Antibody variants against a Methanobrevibacter cofactor biosynthesis protein

The target was the dinitrogenase iron-molybdenum cofactor biosynthesis domain-containing protein from Methanobrevibacter.

Target sequence: MSYKVAIASNDGVNVNEHFGRAEKFLIYEIHEDETYELLETRKANASCVGDGNNGNQRNKVIKLIFDVQVVLVANVGPGAIDDLINNDIKPYATSFTIENALNELIKIDNG

Starting antibody Fv, numbered sequentially along each chain: VH: QVQLVQSGAEVKKPGASVKVSCKAFGYTFTSYEMHWVRQAPGQGLEWVGWINPNNGNTNYAQKFQGRVTMTRDTSISTAYMELSRLRSDDTAVYYCARPGIIMSNFAIWGQGTMVTVSS VL: DIQMTQSPSSVSASVGDRVTIACRASESVYIYLNWYQQRPGKAPQLLIYAASNLQSGVPSRFSGSGSGTDFTLTINSLQPEDFATYYCQQDLRFPLTFGGGTKLEIK

This is the structural model for those sequences.
């Protein structure tokens, strides 16, 4: 079964953005054959003015990525973890490359 | 073959410092965190902290804050842990361990370095 | 800090037995839990990651289950090489914390 992964990245190479402050998410699809592809980029609404720990800001970000099963971020707070998991989105934190992170994710999901 | 090779056993007096090295083989050193975990004789495992070898950022358990310094030399793929103001309850085997990319599941461990602190 | 409590602290069992080791977290760690085996005089070895995923090269007689606060490591058909100490470790947030260990002894 294929699934979607949202990645908080400002350079398209590294997972480098905090969940609550990310300006965009790259959306990848993970296929059953353990390949992946970039589907699209979703941009966060610039009108939001939270400090990243605001529950309204978290809800807006979750709505932006409502259809993903996994989110990869550089950092995520405990409140955001709760909110994500309550919306069936598994968070993982890393500061390394998207390629290496996706390859590790595939190992976890197939194990 | 992926492996971590640590420096040899150390015997120290209280108040001294120790610096343990951990050399990485068989993978890209800067692409994974390096963690340090210790184990006192007959006791369980205790996390000390980690370093990001790419940028040098660190995170230490509060118990060791102010006494531990983690560094690395990327030119020789080596991480270091220095523990200062040693006391007898710092006697332990110190391990370096490499986690996964997105979880702290330590699949690769060094062989351990025994540090003995005695008067 | 998230405290990890293992029970029992030790267990005696015979070759061929089924052994179950429990690990409880002081707050939910969801699925972010790992299991390790440590043989005497050796570094720990990863057995299970993310609660239930078997590490490559680990025999299928090992399995992990649970989520939230209560986790279980099961060894089916215990072998002589399985006597060791077993540790759980939460992987949700720093500081990373380990259970106190469960020593498995052969009767």
């Amino acid at each position: 079964m294929s699934y979607k992964v949202a990645i908080a990245s400002n350079d398209g190479v590294n997972v480098n953005e905090h969940f609550g402050r990310a300006e965009k998410f790259l959306i990848y699809e993970i296929h059953e054959d353990e390949t992946y592809e970039l589907l699209e980029t979703r941009k966060a609404n610039a009108s939001c003015v939270g400090d990243g720990n605001n529950g309204n800001q978290r809800n807006k970000v979750i709505k932006l990525i409502f259809d993903v099963q996994v989110v990869l971020v550089a950092n995520v707070g405990p409140g955001a973890i709760d909110d994500l998991i309550n919306n069936d989105i598994k968070p993982y934190a890393t500061s390394f490359t998207i390629e290496n992170a996706l390859n590790e994710l595939i190992k976890i999901d197939n194990g | 073959q992926v492996q971590l090779v640590q420096s040899g056993a150390e015997v120290k007096k209280p108040g001294a410092s120790v610096k343990v090295s951990c050399k990485a083989f068989g993978y890209t050193f800067t692409s994974y965190e390096m963690h340090w975990v210790r184990q006192a004789p007959g006791q369980g495992l205790e996390w000390v902290g980690w370093i990001n070898p790419n940028n040098g950022n660190t995170n230490y358990a509060q118990k060791f804050q102010g006494r531990v310094t983690m560094t690395r030399d990327t030119s020789i793929s080596t991480a270091y842990m220095e523990l200062s103001r040693l006391r007898s309850d710092d006697t332990a085997v110190y391990y370096c361990a490499r986690p996964g990319i997105i979880m702290s599941n330590f699949a690769i461990w060094g062989q351990g370095t025994m540090v003995t602190v005695s008067s | 800090d998230i405290q990890m409590t293992q029970s029992p602290s030790s267990v005696s069992a015979s070759v061929g037995d089924r052994v179950t080791i429990a690990c409880r977290a002081s707050e939910s760690v969801y699925i972010y839990l790992n299991w390790y085996q440590q043989r005497p005089g050796k570094a720990p070895q990863l057995l299970i990651y993310a609660a239930s995923n078997l590490q490559s090269g680990v025999p299928s007689r090992f399995s992990g289950s649970g989520s939230g606060t209560d986790f279980t490591l099961t060894i089916n058909s215990l072998q002589p090489e399985d006597f060791a100490t077993y540790y759980c470790q939460q992987d949700l947030r720093f500081p990373l914390t380990f259970g106190g260990g469960t020593k498995l002894e052969i009767k």

All structures and binding effects described here were computed, and none was measured.

The first variant changed Y to L at heavy-chain position 32, in CDR-H1, and it ranked lower than the starting design. The tyrosine had only grazed target F96 and E104, yet with leucine the complex could not be modelled with confidence. Such faint contacts did not explain the loss, although the aromatic ring may have helped to hold the loop in shape. The starting design remained the running best.

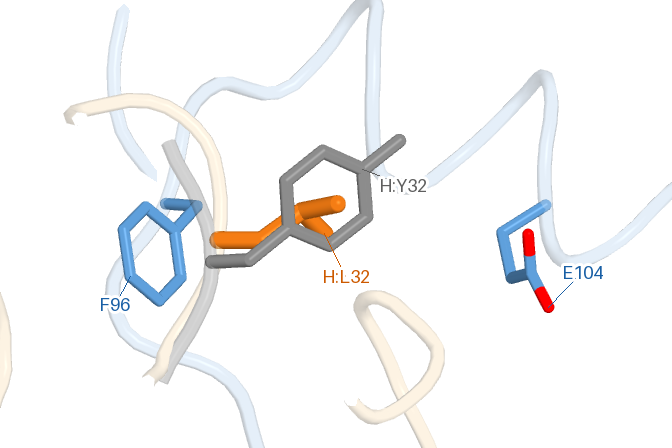
Y to L at heavy-chain position 32, with the old side chain in gray, the new one in orange and target F96 and E104 in blue. Only one of the repeated predictions is pictured each time, with dashes for its possible hydrogen bonds; the text goes by what most predictions agree on, which may be fewer bonds.

Two edits came together in the same loop, T to V at heavy-chain position 30 and S to M at heavy-chain position 31. The pair was predicted to bind worse. Both original residues had lain at the fringe of the site, the threonine near target F96 and the serine near target F96 and N100. No reliable binding geometry emerged for the variant. Trading two small hydroxyl-bearing side chains for nonpolar ones may have been unfavorable at this rim, but neither edit could be blamed alone, and both were dropped.

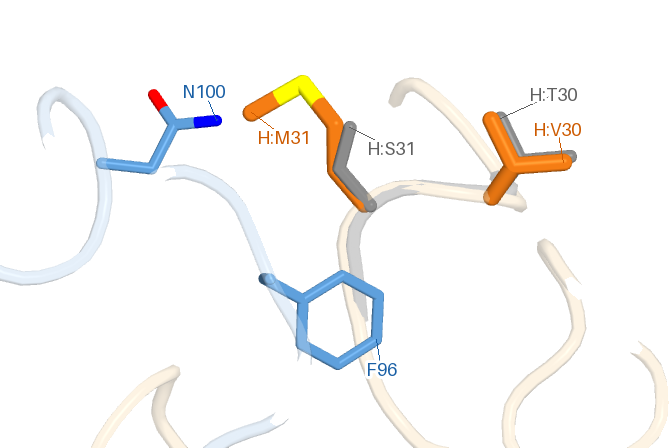
T to V at heavy-chain position 30 and S to M at heavy-chain position 31, with target F96 and N100.

Changing N to D at heavy-chain position 52, in CDR-H2, also gave a variant that ranked lower. The asparagine had formed a hydrogen bond with target S95 and rested against target F96, whereas the placement of the aspartate was uncertain. Aspartate has nearly the same shape, but it carries a charge and lacks the amide's hydrogen-bond donor. Either difference could have mattered beside a serine and an aromatic ring, and the asparagine stayed.

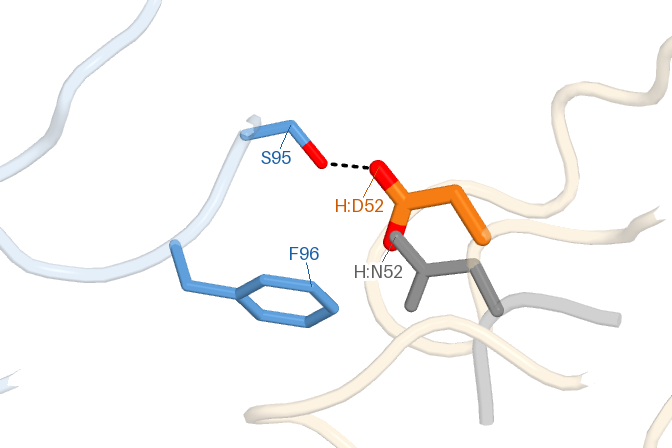
N to D at heavy-chain position 52, shown with target S95 and F96.

With S to E at heavy-chain position 31, the antibody was predicted to bind better. The glutamate brushed target F96 and N100 just as the serine had, so the contacts offered no explanation for the gain. A charged side chain may simply have suited an edge where it could stay hydrated. This variant became the running best.

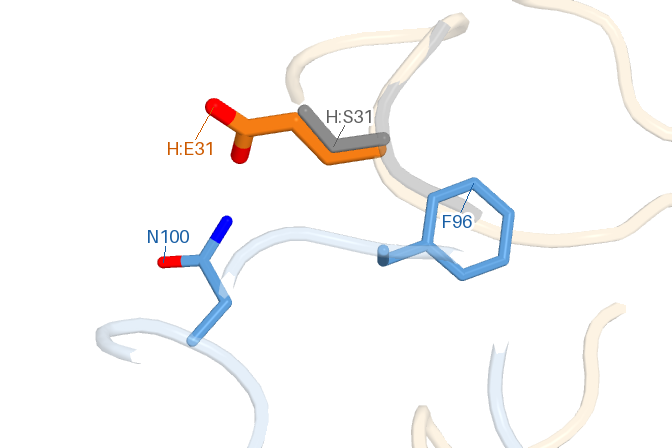
S to E at heavy-chain position 31, shown with target F96 and N100.

An edit in CDR-H3, M to V at heavy-chain position 103, ranked lower than the new running best. The methionine had lain against Y92 on a target strand and I108 on a target helix, and the valine variant yielded no dependable model of the complex. Valine is shorter and branches close to the backbone, so it probably could not span the two residues as the flexible methionine had. Methionine was retained.

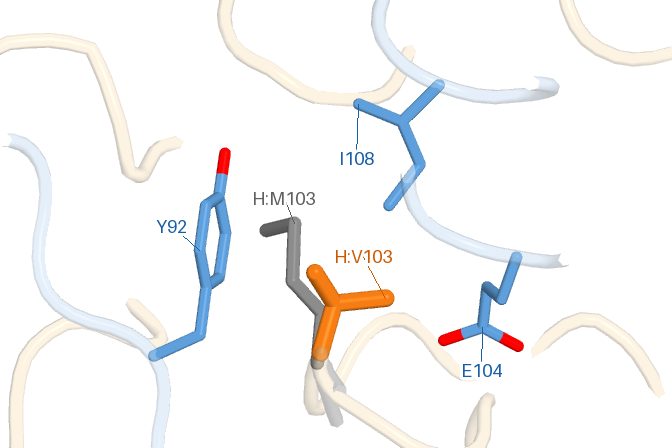
M to V at heavy-chain position 103, with target Y92, E104 and I108.

The next variant changed G to L at heavy-chain position 100, also in CDR-H3, and was predicted to bind far worse. The glycine had made only glancing contact with target E104, and with leucine the antibody had no well-defined placement on the target. Glycine takes little room and permits unusual backbone angles, so one possible reading was that the loop, in these surroundings, could not accommodate a bulky side chain. The running best was unchanged.

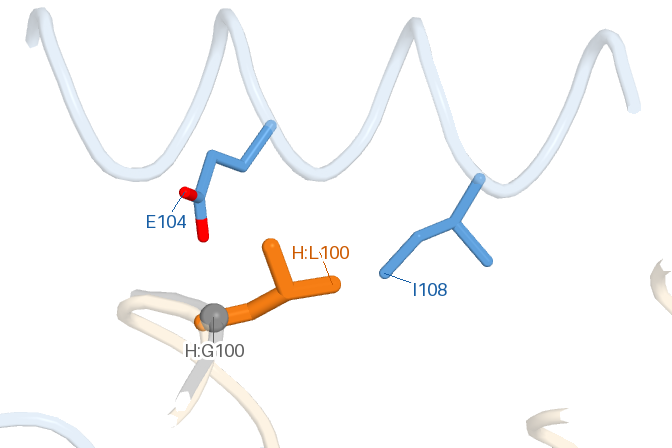
G to L at heavy-chain position 100, with target E104 and I108.

Replacing I with Y at heavy-chain position 102 produced a variant that ranked far lower. This CDR-H3 isoleucine had sat at the center of the interface, between Y92 and T94 on the target strand and A101, E104, L105 and I108 on the adjoining helix. The tyrosine could not be placed reliably. Its large ring and polar hydroxyl probably fitted poorly in a largely nonpolar groove, and the edit was discarded.

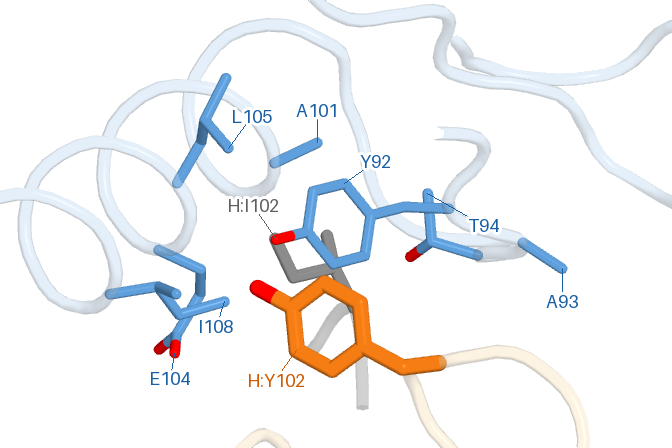
I to Y at heavy-chain position 102, among target Y92, A93, T94, A101, E104, L105 and I108.

In CDR-L1, Y to F at light-chain position 30 was combined with Y to H at light-chain position 32. The result was predicted to bind far worse. Light-chain Y30 had leaned on I81, D82 and I85 of a target helix and hydrogen-bonded to that aspartate. Light-chain Y32 had hydrogen-bonded to the backbone of target P91 and lain against target Y92. Phenylalanine has no hydroxyl, and the shorter histidine might not have reached the same backbone partner. Loss of these polar anchors was a plausible cause, but the variant's structure was uncertain and the two effects could not be separated. Both tyrosines stayed.

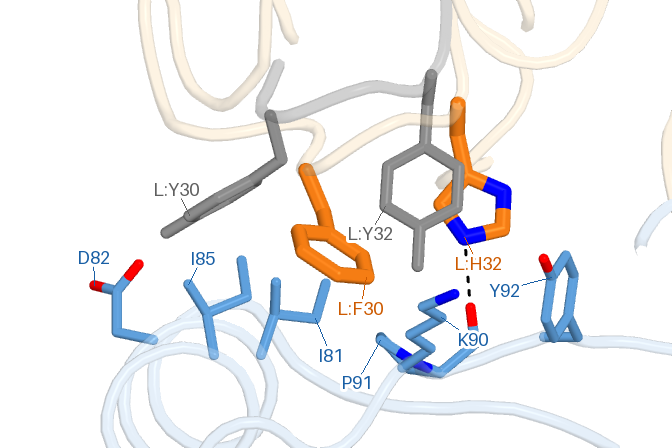
Y to F at light-chain position 30 and Y to H at light-chain position 32, with target I81, D82, I85, K90, P91 and Y92.

Another variant paired A to P at heavy-chain position 107, in CDR-H3, with I to F at light-chain position 31, in CDR-L1. It ranked higher. Where the isoleucine had scarcely reached target K90 and Y92, the phenylalanine settled against both, offering a broad face to a lysine and an aromatic ring. Heavy-chain position 107 had no persistent target contact before or after, although proline could have stiffened the base of its loop. Elsewhere, heavy-chain I102 gained a backbone hydrogen bond to target E104, while light-chain Y32 lost its packing against target Y92. Either edit could have contributed, and both were carried into the running best.

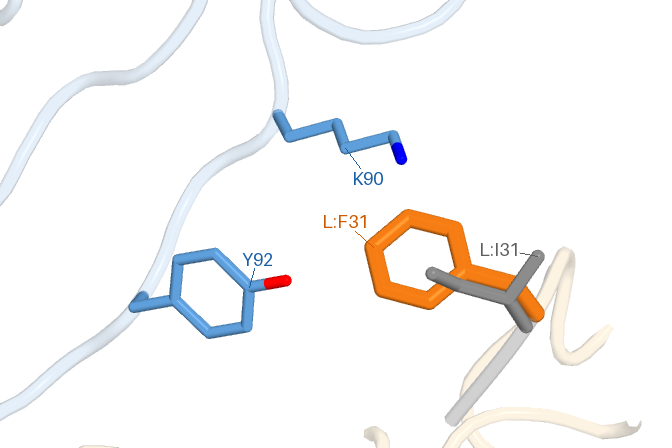
I to F at light-chain position 31, shown with target K90 and Y92.

After N to M at light-chain position 53, in CDR-L2, predicted binding was about the same. Both side chains merely skimmed target I108, which suggested that the position lay too far out for a longer nonpolar group to bury useful surface. The edit was not adopted.

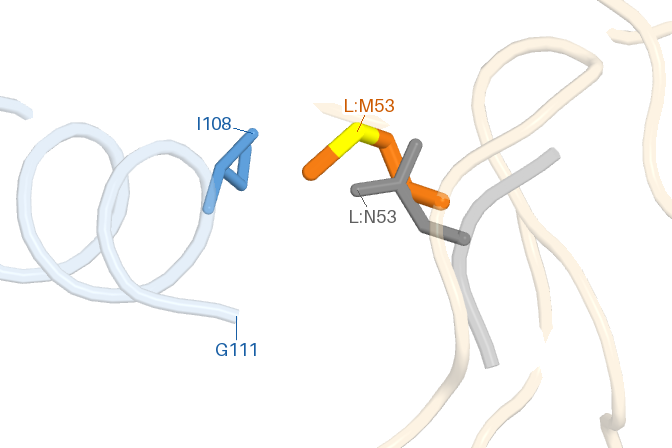
N to M at light-chain position 53, with target I108 and G111.

A variant with I to V at heavy-chain position 102 was predicted to bind far worse than the running best. The isoleucine had filled the groove lined by target Y92, T94, A101, E104, L105 and I108 while making its backbone hydrogen bond to target E104. Valine is only one carbon smaller, yet it left no convincing bound arrangement. Together with the tyrosine result, this implied a closely fitted pocket that tolerated neither extra bulk nor empty space. Isoleucine was kept.

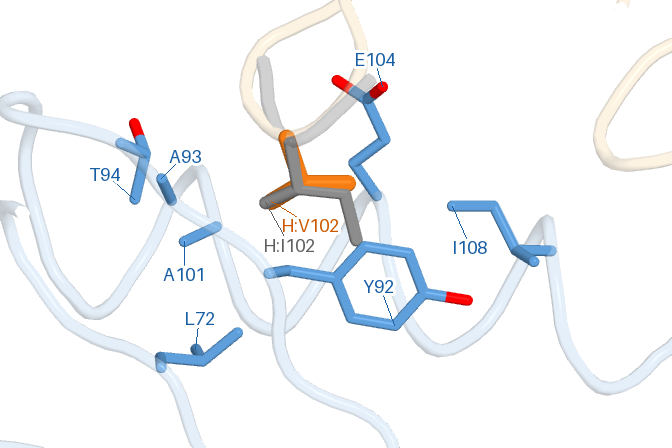
I to V at heavy-chain position 102, among target L72, Y92, A93, T94, A101, E104 and I108.

The edit G to L at heavy-chain position 100 was then made on the current running best, and this time the variant ranked higher. The leucine pressed against target E104 and I108, extending the loop's cover of the helix, while heavy-chain I102 gave up its packing against target E104. The only differences from the earlier G to L variant were heavy-chain P107 and light-chain F31. One or both may have positioned CDR-H3 so that the leucine could lie along the target. The leucine was carried forward.

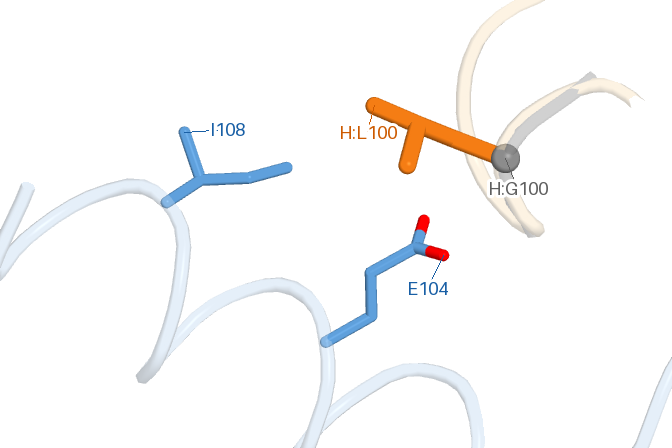
G to L at heavy-chain position 100, shown with target E104 and I108.

The following variant combined M to L at heavy-chain position 103 with F to I at light-chain position 31, and it ranked lower. The leucine kept the methionine's contacts with target Y92 and I108. The light-chain phenylalanine had by then been resting against target I85, K90 and Y92, whereas the restored isoleucine only grazed target K90. A hydrogen bond gained between heavy-chain N52 and target S95, and new packing of light-chain R93 against target P78, did not compensate. The missing ring was the more visible explanation, but a cost from the leucine could not be excluded. Neither edit was kept.

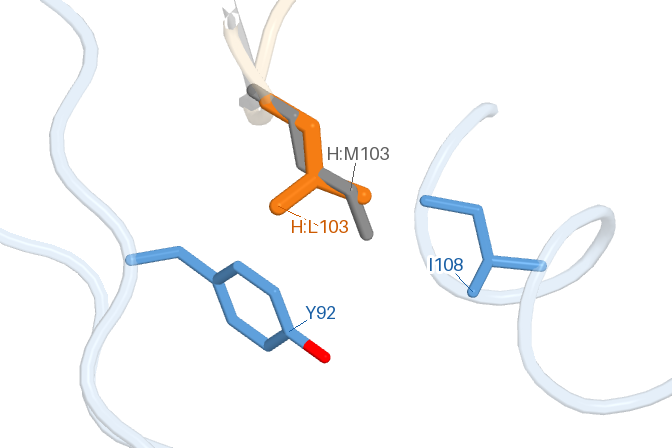
M to L at heavy-chain position 103, with target Y92 and I108.

With S to R at heavy-chain position 104, in CDR-H3, the design was predicted to bind better. The serine had made no lasting contact with the target, and the arginine just reached target A93. Meanwhile the light-chain framework residue Y49 lost its packing against target I108. These changes did not account for the gain, though a positive charge may have complemented a target that is acidic overall. This variant became the running best.

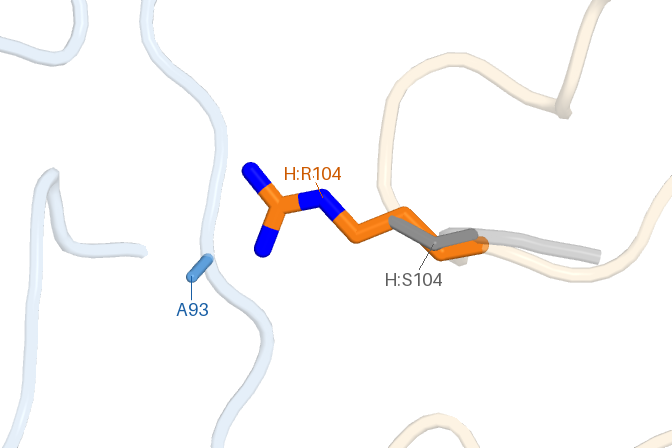
S to R at heavy-chain position 104, shown with target A93.

Changing Q to E at light-chain position 55, in CDR-L2, gave a variant that ranked about level with the running best. Neither residue made sustained contact with the target, consistent with a position outside the binding site. The glutamine stayed.

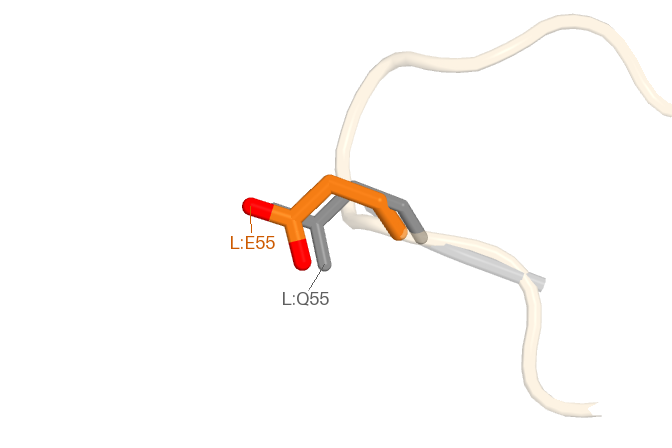
Q to E at light-chain position 55, where no target residue lay close enough to be drawn.

The best design overall was therefore the variant that introduced heavy-chain R104, and it was predicted to bind far better than the start. Its heavy-chain edits were S to E at position 31, G to L at position 100, S to R at position 104 and A to P at position 107. Its light-chain edit was I to F at position 31.

Final sequence: VH: QVQLVQSGAEVKKPGASVKVSCKAFGYTFTEYEMHWVRQAPGQGLEWVGWINPNNGNTNYAQKFQGRVTMTRDTSISTAYMELSRLRSDDTAVYYCARPLIIMRNFPIWGQGTMVTVSS VL: DIQMTQSPSSVSASVGDRVTIACRASESVYFYLNWYQQRPGKAPQLLIYAASNLQSGVPSRFSGSGSGTDFTLTINSLQPEDFATYYCQQDLRFPLTFGGGTKLEIK

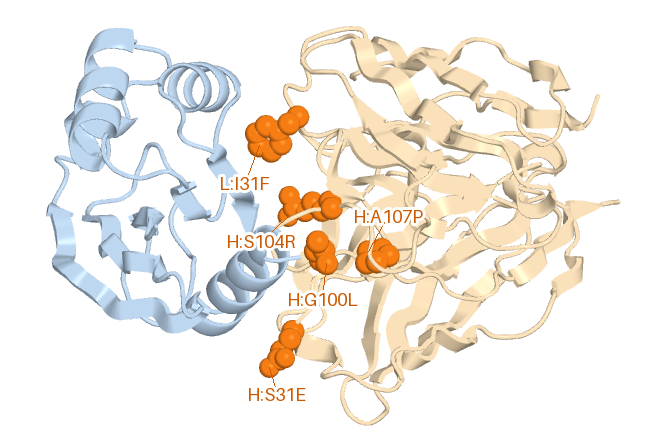
The whole final complex, with the target pale blue, the antibody pale orange and the side chains that differ from the start as orange spheres.

The predictions favored a binder that filled the groove between the target's Y92 strand and its helix running through N100 to I108 with closely fitted nonpolar side chains. Heavy-chain I102 was the centerpiece, supported by heavy-chain M103 across target Y92 and I108, and by heavy-chain I101, which added packing and backbone hydrogen bonds to target T94 and E104. Leucine at heavy-chain position 100 extended this surface, but was favored only once heavy-chain P107 and light-chain F31 were present.

Around that core, the predictions favored aromatic rings and specific hydrogen bonds. On one side, light-chain Y30 bonded to target D82, light-chain Y32 bonded to the backbone of target P91, light-chain F31 covered target I85, K90 and Y92, and light-chain L92 met target I81. On the other, heavy-chain E33 and N52 lay against target F96, with the neutral amide bonding to target S95. Glutamate at heavy-chain position 31 and arginine at heavy-chain position 104 were favored despite little direct contact. The predictions argued against a larger or smaller residue at heavy-chain position 102, valine at heavy-chain position 103, aspartate at heavy-chain position 52, aliphatic replacements along the CDR-H1 rim, and replacing both CDR-L1 tyrosines together.